# Mutating a minibinder against an NADH:quinone oxidoreductase

The starting design is a helical minibinder of 77 residues that finds no well-defined position on its target, an FMN-dependent NADH:quinone oxidoreductase from Pseudomonadota. All structures and binding effects described here come from computation, not measurement.

Target sequence: MHILHIDCSPRRESHSRALSAAIVERLLEVAPGASIRRRDLGTQPLPHAVADYAIALSTPATLAAPPKGSLDVSEMLIQELEAADAIVIGTPMHNYTIPSSLKAWVDQVLRVGRTMKSTSAGKVGMLRDRPVFIGVASGGVFSGERANQPDFLTPYLSLALNSIGLKTLQFLPLQATAFLDHDQAASARGKALAAIDLTVMEERRNGGSRKAHRRPSAGPHHPLPALAGA

Starting design: MTVAELLDKFQSGELKEDPEAMAQASKLYRKYQDAKGDSESEADKRRRYRELAAEYGAASVEELLNAIETMANNSPG

Modelled complex:
Amino acid sequence: MHILHIDCSPRRESHSRALSAAIVERLLEVAPGASIRRRDLGTQPLPHAVADYAIALSTPATLAAPPKGSLDVSEMLIQELEAADAIVIGTPMHNYTIPSSLKAWVDQVLRVGRTMKSTSAGKVGMLRDRPVFIGVASGGVFSGERANQPDFLTPYLSLALNSIGLKTLQFLPLQATAFLDHDQAASARGKALAAIDLTVMEERRNGGSRKAHRRPSAGPHHPLPALAGA
Amino acid sequence: MTVAELLDKFQSGELKEDPEAMAQASKLYRKYQDAKGDSESEADKRRRYRELAAEYGAASVEELLNAIETMANNSPG
Repeated sequence: MHILHIDCSPRRESHSRALSAAIVERLLEVAPGASIRRRDLGTQPLPHAVADYAIALSTPATLAAPPKGSLDVSEMLIQELEAADAIVIGTPMHNYTIPSSLKAWVDQVLRVGRTMKSTSAGKVGMLRDRPVFIGVASGGVFSGERANQPDFLTPYLSLALNSIGLKTLQFLPLQATAFLDHDQAASARGKALAAIDLTVMEERRNGGSRKAHRRPSAGPHHPLPALAGA
Repeated sequence: MTVAELLDKFQSGELKEDPEAMAQASKLYRKYQDAKGDSESEADKRRRYRELAAEYGAASVEELLNAIETMANNSPG
């Protein structure tokens, strides 16, 4: 079993990193043989999309024969997703939504013809579903009747991940972190983790491999379809 | 401790290293949350905010709320 662990905070020590690490520890309790692949978007940020990447995606011809190297970062990140049996994302809330570092990742993995396709009913994901656990840390409160800010993170990230086929999502909020001391923050993390549904890991535990592997081939080298409207 | 002193400690990085200041910041935020959630009207909420501003030595409700928002929005995530 392979776990992809993504962190997004620019700080090496943060509540979102502590929360995502705790989620990974809970996954290892039910899947002790799992390997961890780290993707630290906060300390090793991705490049923003460049002209060659945009050109590669613009027509059927350029999708079939993209500028050399233009899809390398995108393909590497998509292959990390395809190899993962479970995904853990630790993210702060910045300006009501995901930080720019996570948005750069989203822009690279949402790719028409590779991870999603357009239909008359909307976008359809091409990735096999797998559980995603999202630890969200905010200095204030963004959910419930006492929220002092709106939540644009949960609906946006849900839509983005659903569009590539990742539909088994759990959001674990850690709120008011500006106003929690160390012990209070640890207690709040424990409460968030107690709500986690680990039964979604039953097909992903070491014993879950009793079923034949049915993952899509890694690195699908699809003949590139005509450019669908994105 | 005043809201200005709590904000100064937050911005200098000293707040989480001062247990007494951290406890007062936690208490301030709990009272703010209670005023937001427990108020029967906008007028009741404004009254509760004025009382809280006075308790924490803020010159105005605006100063109080701006300090709380600054700490909430600039906290490590």

Each trial mutates the running best, which at first is the starting design. Mutations always refer to the binder.

1. The mutation p.Ile68Ser puts a small polar side chain in helix 4, where Ile68 has no established target partner. The variant is predicted to bind worse and is dropped. Its placement remains uncertain, so contacts cannot explain the loss.

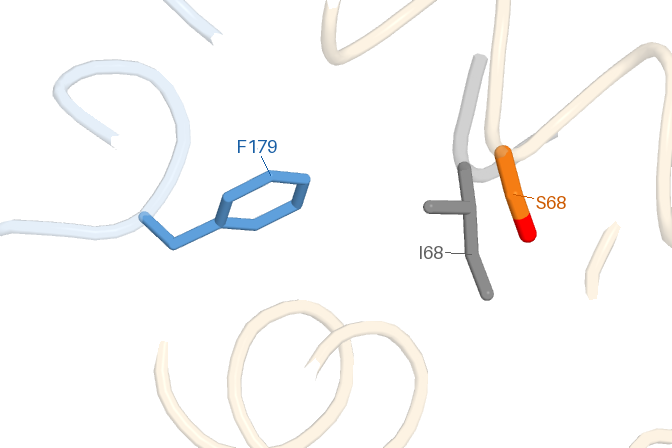
The site of p.Ile68Ser, with the old side chain in gray, the new one in orange and target Phe179 in blue. Here and below, any dashes link polar atoms that lie close in one sampled model; the text follows the consensus of the predictions, so the two can differ.

2. In the binder's C-terminal loop, p.Ser75Ala removes a hydroxyl that has no assignable contact. Predicted binding is on par with that of the running best, and Ser75 stays. The binder still has no settled position.

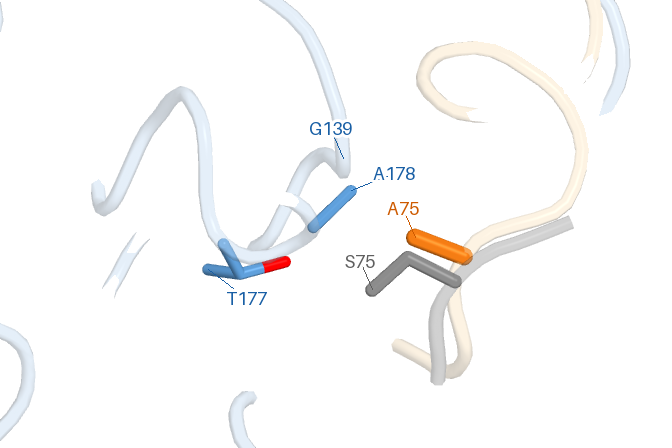
The site of p.Ser75Ala, with target Gly139, Thr177 and Ala178.

3. The pair p.Tyr29Arg/p.Pro76Phe adds a charge to helix 2 and an aromatic ring to the terminal loop, replacing residues with no known partners. Modelled target engagement is reduced, and both mutations are discarded. No reliable arrangement emerges to suggest why.

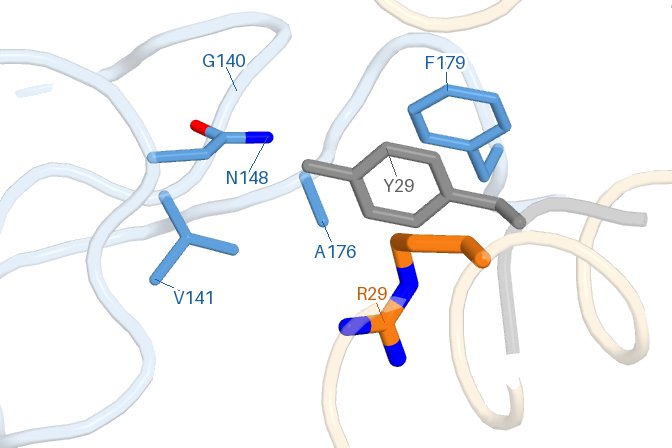
The site of p.Tyr29Arg, with target Val141, Asn148, Ala176 and Phe179.

4. In helix 2, p.Gly37Trp puts a large indole on a position with no defined contacts. The variant shows greatly improved predicted binding and becomes the running best. The binder now sits in a definite place, with Trp37 lying against target Arg146 and Ala147 and hydrogen bonding to the Arg146 backbone and to Asn148. Tryptophan offers both a broad face and a hydrogen bond donor, which probably lets it anchor the helix to this target loop.

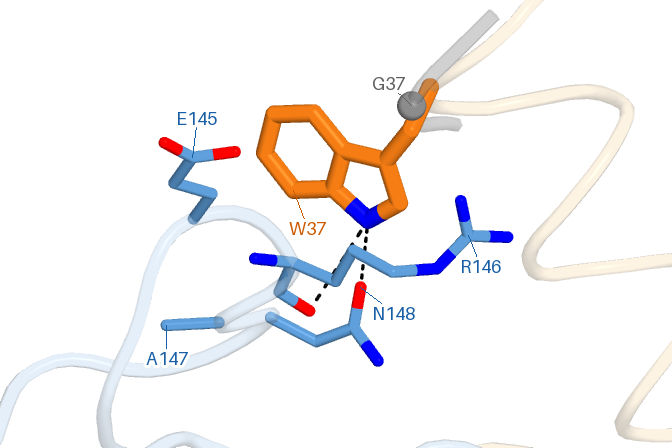
The site of p.Gly37Trp, with target Arg146, Ala147 and Asn148.

5. The pair p.Tyr29Lys/p.Lys36Tyr changes two helix 2 residues that hydrogen bond to target Asn148. Tyr29 also rests on target Val141, Ala176 and Phe179. Against the running best, the variant loses heavily on predicted affinity and is dropped. The binder can no longer be placed with confidence. A charge facing a hydrophobic patch is a plausible cause, although Tyr36 may share the blame.

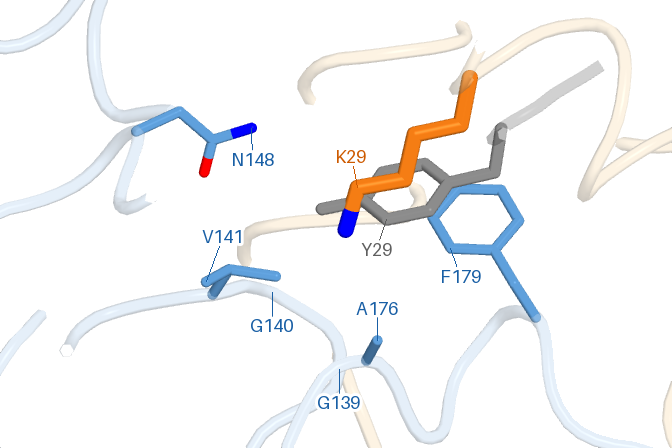
The site of p.Tyr29Lys, with target Val141, Asn148, Ala176 and Phe179.

6. In p.Met22Phe/p.Glu69His, the methionine of helix 2 lies along target Phe179, Leu180 and Asp181, while the glutamate of helix 4 makes no lasting contact. With these mutations, binding is expected to weaken, so neither is kept. Phe22 retains those partners and adds target Ala178, but binder Tyr29 leaves target Ala176, and binder Lys36 and Trp37 lose their hydrogen bonds to target Asn148. The rigid ring may shift the helix.

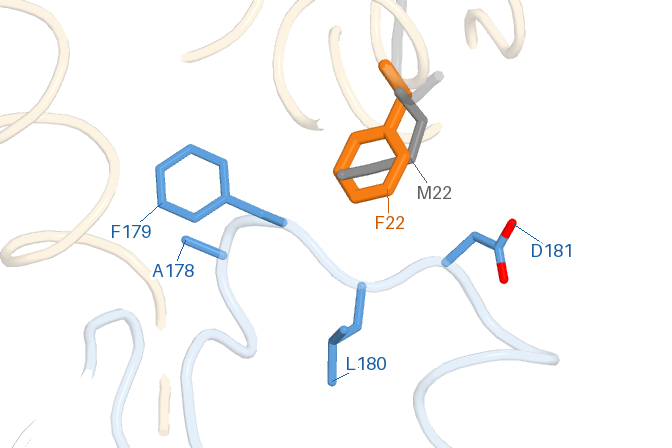
The site of p.Met22Phe, with target Ala178, Phe179, Leu180 and Asp181.

7. The pair p.Asn73Phe/p.Gly77Asn alters a helix 4 residue that grazes target Gln149, and the terminal glycine, whose backbone hydrogen bonds to those of target His15 and Ser16. The variant is predicted to bind better, and both mutations are carried forward. Phe73 meets target Asn95 and Tyr96. Asn77 keeps the backbone bonds, adds hydrogen bonds to target Ser14, Ser16 and Thr177, and fits against Pro92, Ala137 and Ser138. The tail seems more firmly seated, but this trial cannot divide the credit.

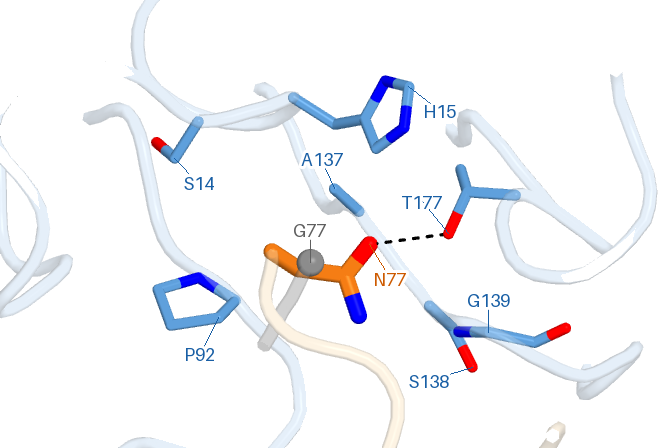
The site of p.Gly77Asn, with target Ser14, His15, Pro92, Ala137, Ser138 and Thr177.

8. The mutation p.Tyr29Phe removes the hydroxyl from a residue that hydrogen bonds to target Asn148 and covers Val141, Ala176 and Phe179. Computed binding is better than that of the running best, and Phe29 is adopted. The hydrogen bond goes while the hydrophobic contacts remain. The bond perhaps did not repay the cost of taking the hydroxyl out of water.

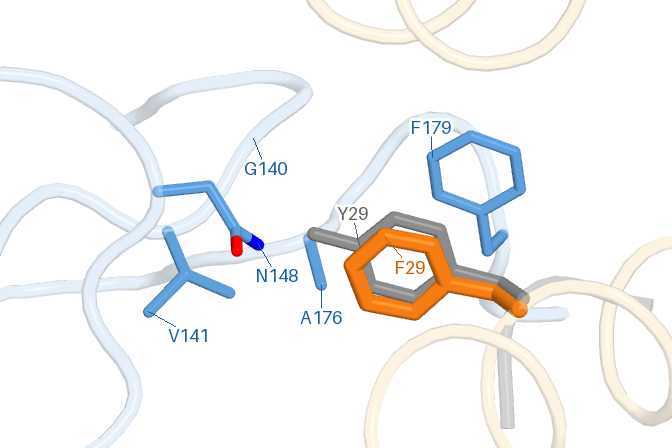
The site of p.Tyr29Phe, with target Val141, Asn148, Ala176 and Phe179.

9. The mutation p.Lys36Glu reverses the charge of a residue hydrogen bonded to target Asn148. Predicted engagement falls relative to the running best, so Lys36 stays. Glu36 finds no stable partner, and neighboring Trp37 also loses its bond to target Asn148. Glutamate is shorter than lysine and its carboxylate cannot donate a hydrogen bond, which may leave this part of the helix less well attached.

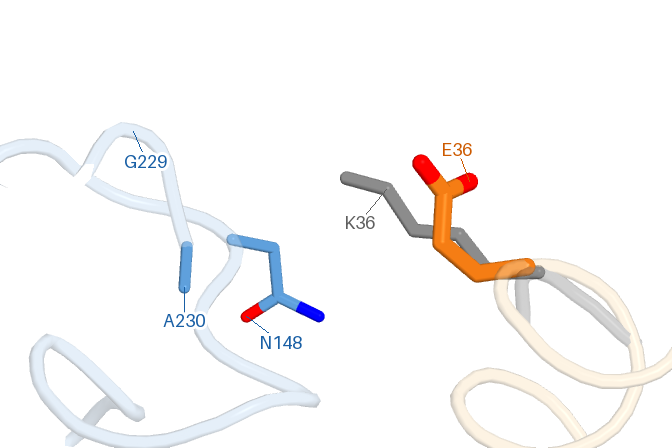
The site of p.Lys36Glu, with target Asn148, Gly229 and Ala230.

10. The pair p.Ala25Gly/p.Ala72Pro replaces two alanines near target Phe179, which Ala25 brushes and Ala72 presses against. The variant shows sharply reduced predicted binding and is set aside. Pro72 adds contact with target Gly139 and Gly140, but binder Ser26 and Lys36 lose their hydrogen bonds to target Gln184 and Asn148, and binder Phe29 leaves target Ala176. Glycine and proline both tend to destabilize helices, so either could disturb the binding surface.

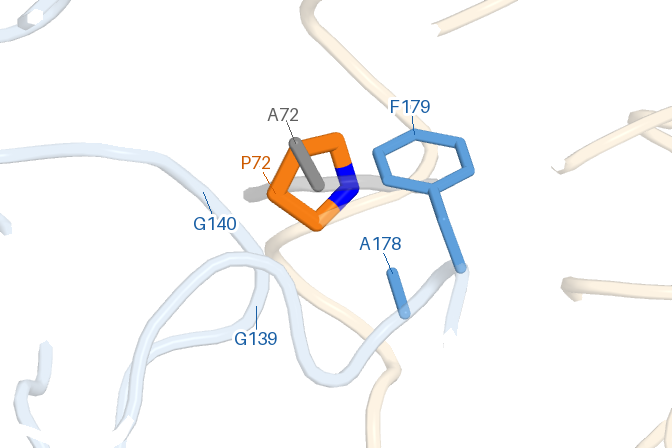
The site of p.Ala72Pro, with target Gly139, Gly140 and Phe179.

11. The pair p.Trp37Phe/p.Met71Phe changes the residue bonded to target Arg146 and Asn148, along with a helix 4 methionine touching target Phe179. The variant loses by a wide margin on computed affinity and is rejected. Phe71 still touches Phe179, and Phe37 lies against Arg146 without either hydrogen bond. Contacts around the binder's tail also rearrange. Loss of the indole is a likely cause, though it is not tested alone here.

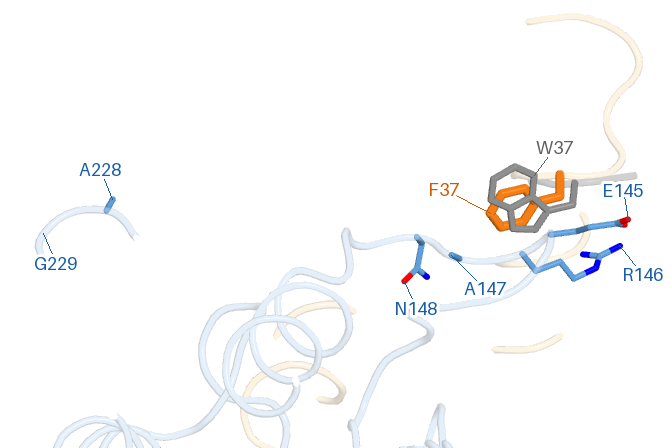
The site of p.Trp37Phe, with target Arg146, Ala147 and Asn148.

12. In p.Met22Gln/p.Phe73Leu, the methionine contacts target Phe179, Leu180 and Asp181, and the phenylalanine contacts target Asn95 and Tyr96. Binding is expected to weaken, and the running best stands. Gln22 hydrogen bonds to the backbone of target Ala178 but gives up Phe179, while Leu73 reaches only Tyr96. Binder Lys36 and Trp37 lose their bonds to target Asn148. A polar residue at position 22 may suit its largely hydrophobic partners poorly, although the two effects are not separated.

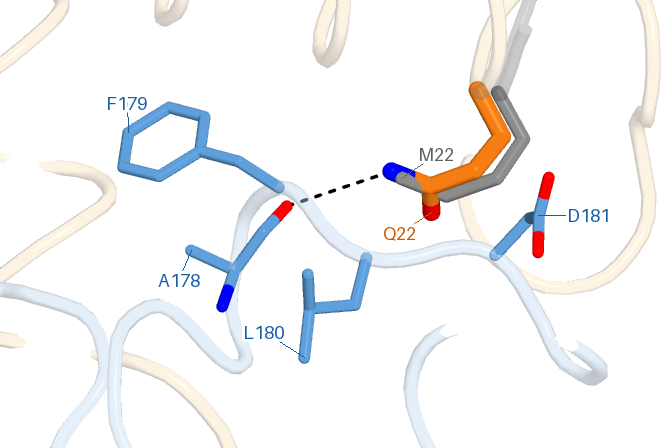
The site of p.Met22Gln, with target Ala178, Phe179, Leu180 and Asp181.

13. The pair p.Asp34Gln/p.Pro76Tyr replaces a helix 2 aspartate salt bridged to target Arg146 and a loop proline resting on target Arg11. The variant is predicted to bind worse and is not kept. Gln34 only skims Arg146, and binder Trp37 loses its bond to target Asn148. Tyr76 touches target His94 and hydrogen bonds through its backbone to Arg11. These gains may be too small to offset the lost charge pair.

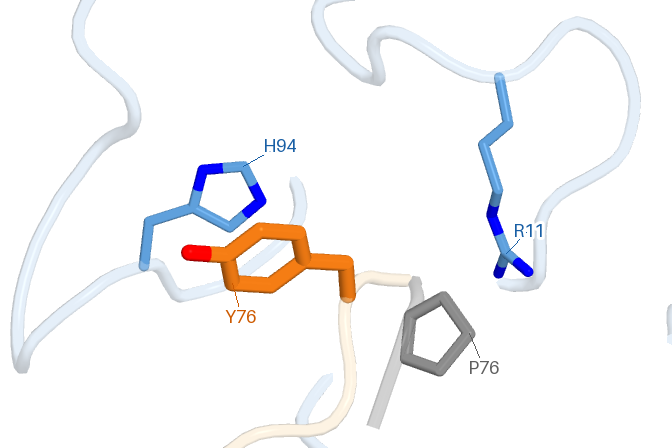
The site of p.Pro76Tyr, with target Arg11 and His94.

14. The mutation p.Phe29Leu puts a smaller aliphatic group in place of the ring spanning target Val141, Ala176 and Phe179. Modelled binding is worse than that of the running best, so Phe29 remains. Leu29 reaches only Phe179, and binder Lys36 and Trp37 lose their bonds to target Asn148. Covering this patch apparently takes size and shape as well as hydrophobicity.

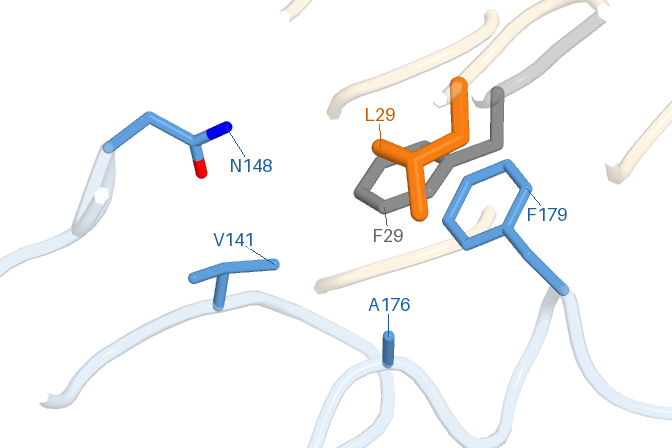
The site of p.Phe29Leu, with target Val141, Asn148, Ala176 and Phe179.

15. The mutation p.Phe73Val shrinks the side chain lying against target Asn95 and Tyr96. Predicted engagement is comparable to that of the running best, which keeps Phe73. Val73 still touches Tyr96, so the ring seems dispensable, pointing toward Gln22 as the liability in trial 12. Binder Lys36 and Trp37 trade their hydrogen bonds to target Asn148 for extra packing, which suggests that losing those bonds need not be costly in itself.

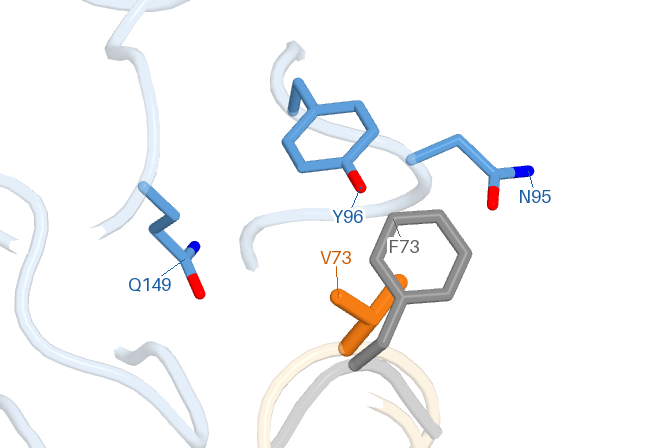
The site of p.Phe73Val, with target Asn95, Tyr96 and Gln149.

16. The mutation p.Trp37Asp substitutes a short acidic residue for the tryptophan that lies on target Arg146 and bonds to its backbone and to Asn148. The variant shows greatly reduced predicted binding and is dropped. Asp37 touches Arg146 and forms a salt bridge with it, but the tryptophan's hydrogen bonds vanish, as do bonds from binder Gln33 and Lys36 to the same target loop. A charge pair apparently cannot replace the indole and the network it supports.

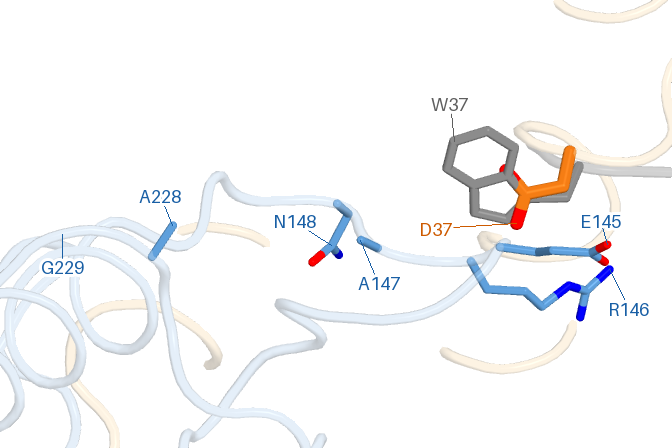
The site of p.Trp37Asp, with target Glu145, Arg146, Ala147 and Asn148.

17. The pair p.Asn66Gly/p.Ser75Glu changes a helix 4 residue with no persistent target contact and a loop serine touching target Ala178. Against the running best, the variant wins on predicted affinity, and both mutations are kept. Gly66 has no regular partner either, while Glu75 extends across target Gly139, Thr177 and Ala178. The longer reach is a plausible source of the gain, though an indirect effect of Gly66 cannot be excluded.

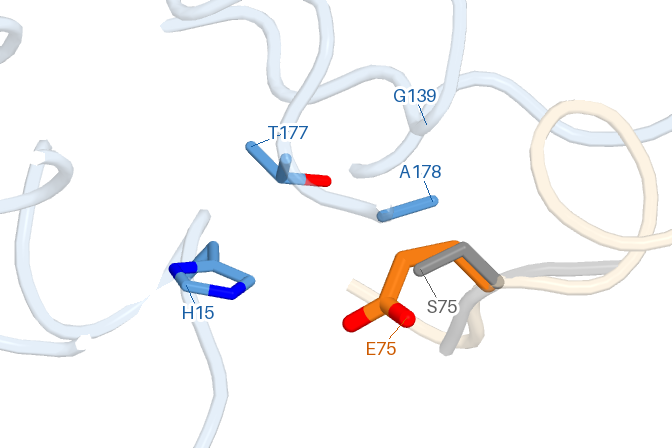
The site of p.Ser75Glu, with target His15, Gly139, Thr177 and Ala178.

The best design overall comes from trial 17 and carries p.Tyr29Phe/p.Gly37Trp/p.Asn66Gly/p.Asn73Phe/p.Ser75Glu/p.Gly77Asn. It has a confidently modelled interface and is predicted to bind far better than the starting design.

Final design: MTVAELLDKFQSGELKEDPEAMAQASKLFRKYQDAKWDSESEADKRRRYRELAAEYGAASVEELLGAIETMAFNEPN

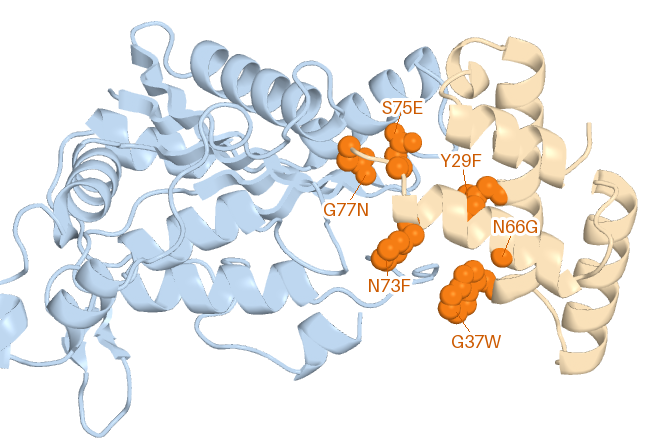
The final complex, with the target in pale blue, the binder in pale orange and side chains that differ from the start as orange spheres.

Against this target, the predictions favor a helix anchored to the target loop from Arg146 to Asn148. The clearest preference is for tryptophan at binder position 37, supported by lysine at 36 and probably an acidic residue at 34. Binder Gln33 and Asp38 add polar contacts to that loop, though neither is tested. At position 29, phenylalanine suits the hydrophobic patch of target Val141, Ala176 and Phe179 better than tyrosine or leucine does, and binder Met22, Met71 and Ala72 also surround Phe179.

At the binder's C-terminus, the predictions favor Glu75 along target Thr177 and Ala178, and Asn77 hydrogen bonded near target Ser14 to Ser16, although each arrives with a second mutation. Position 73 accepts phenylalanine or valine against target Tyr96. The changes to avoid are a smaller residue at 37, a charge at 29 and an acid at 36. Paired mutations also argue, less directly, against replacing Met22 or putting glycine at 25 and proline at 72, where the binder's helices meet the target.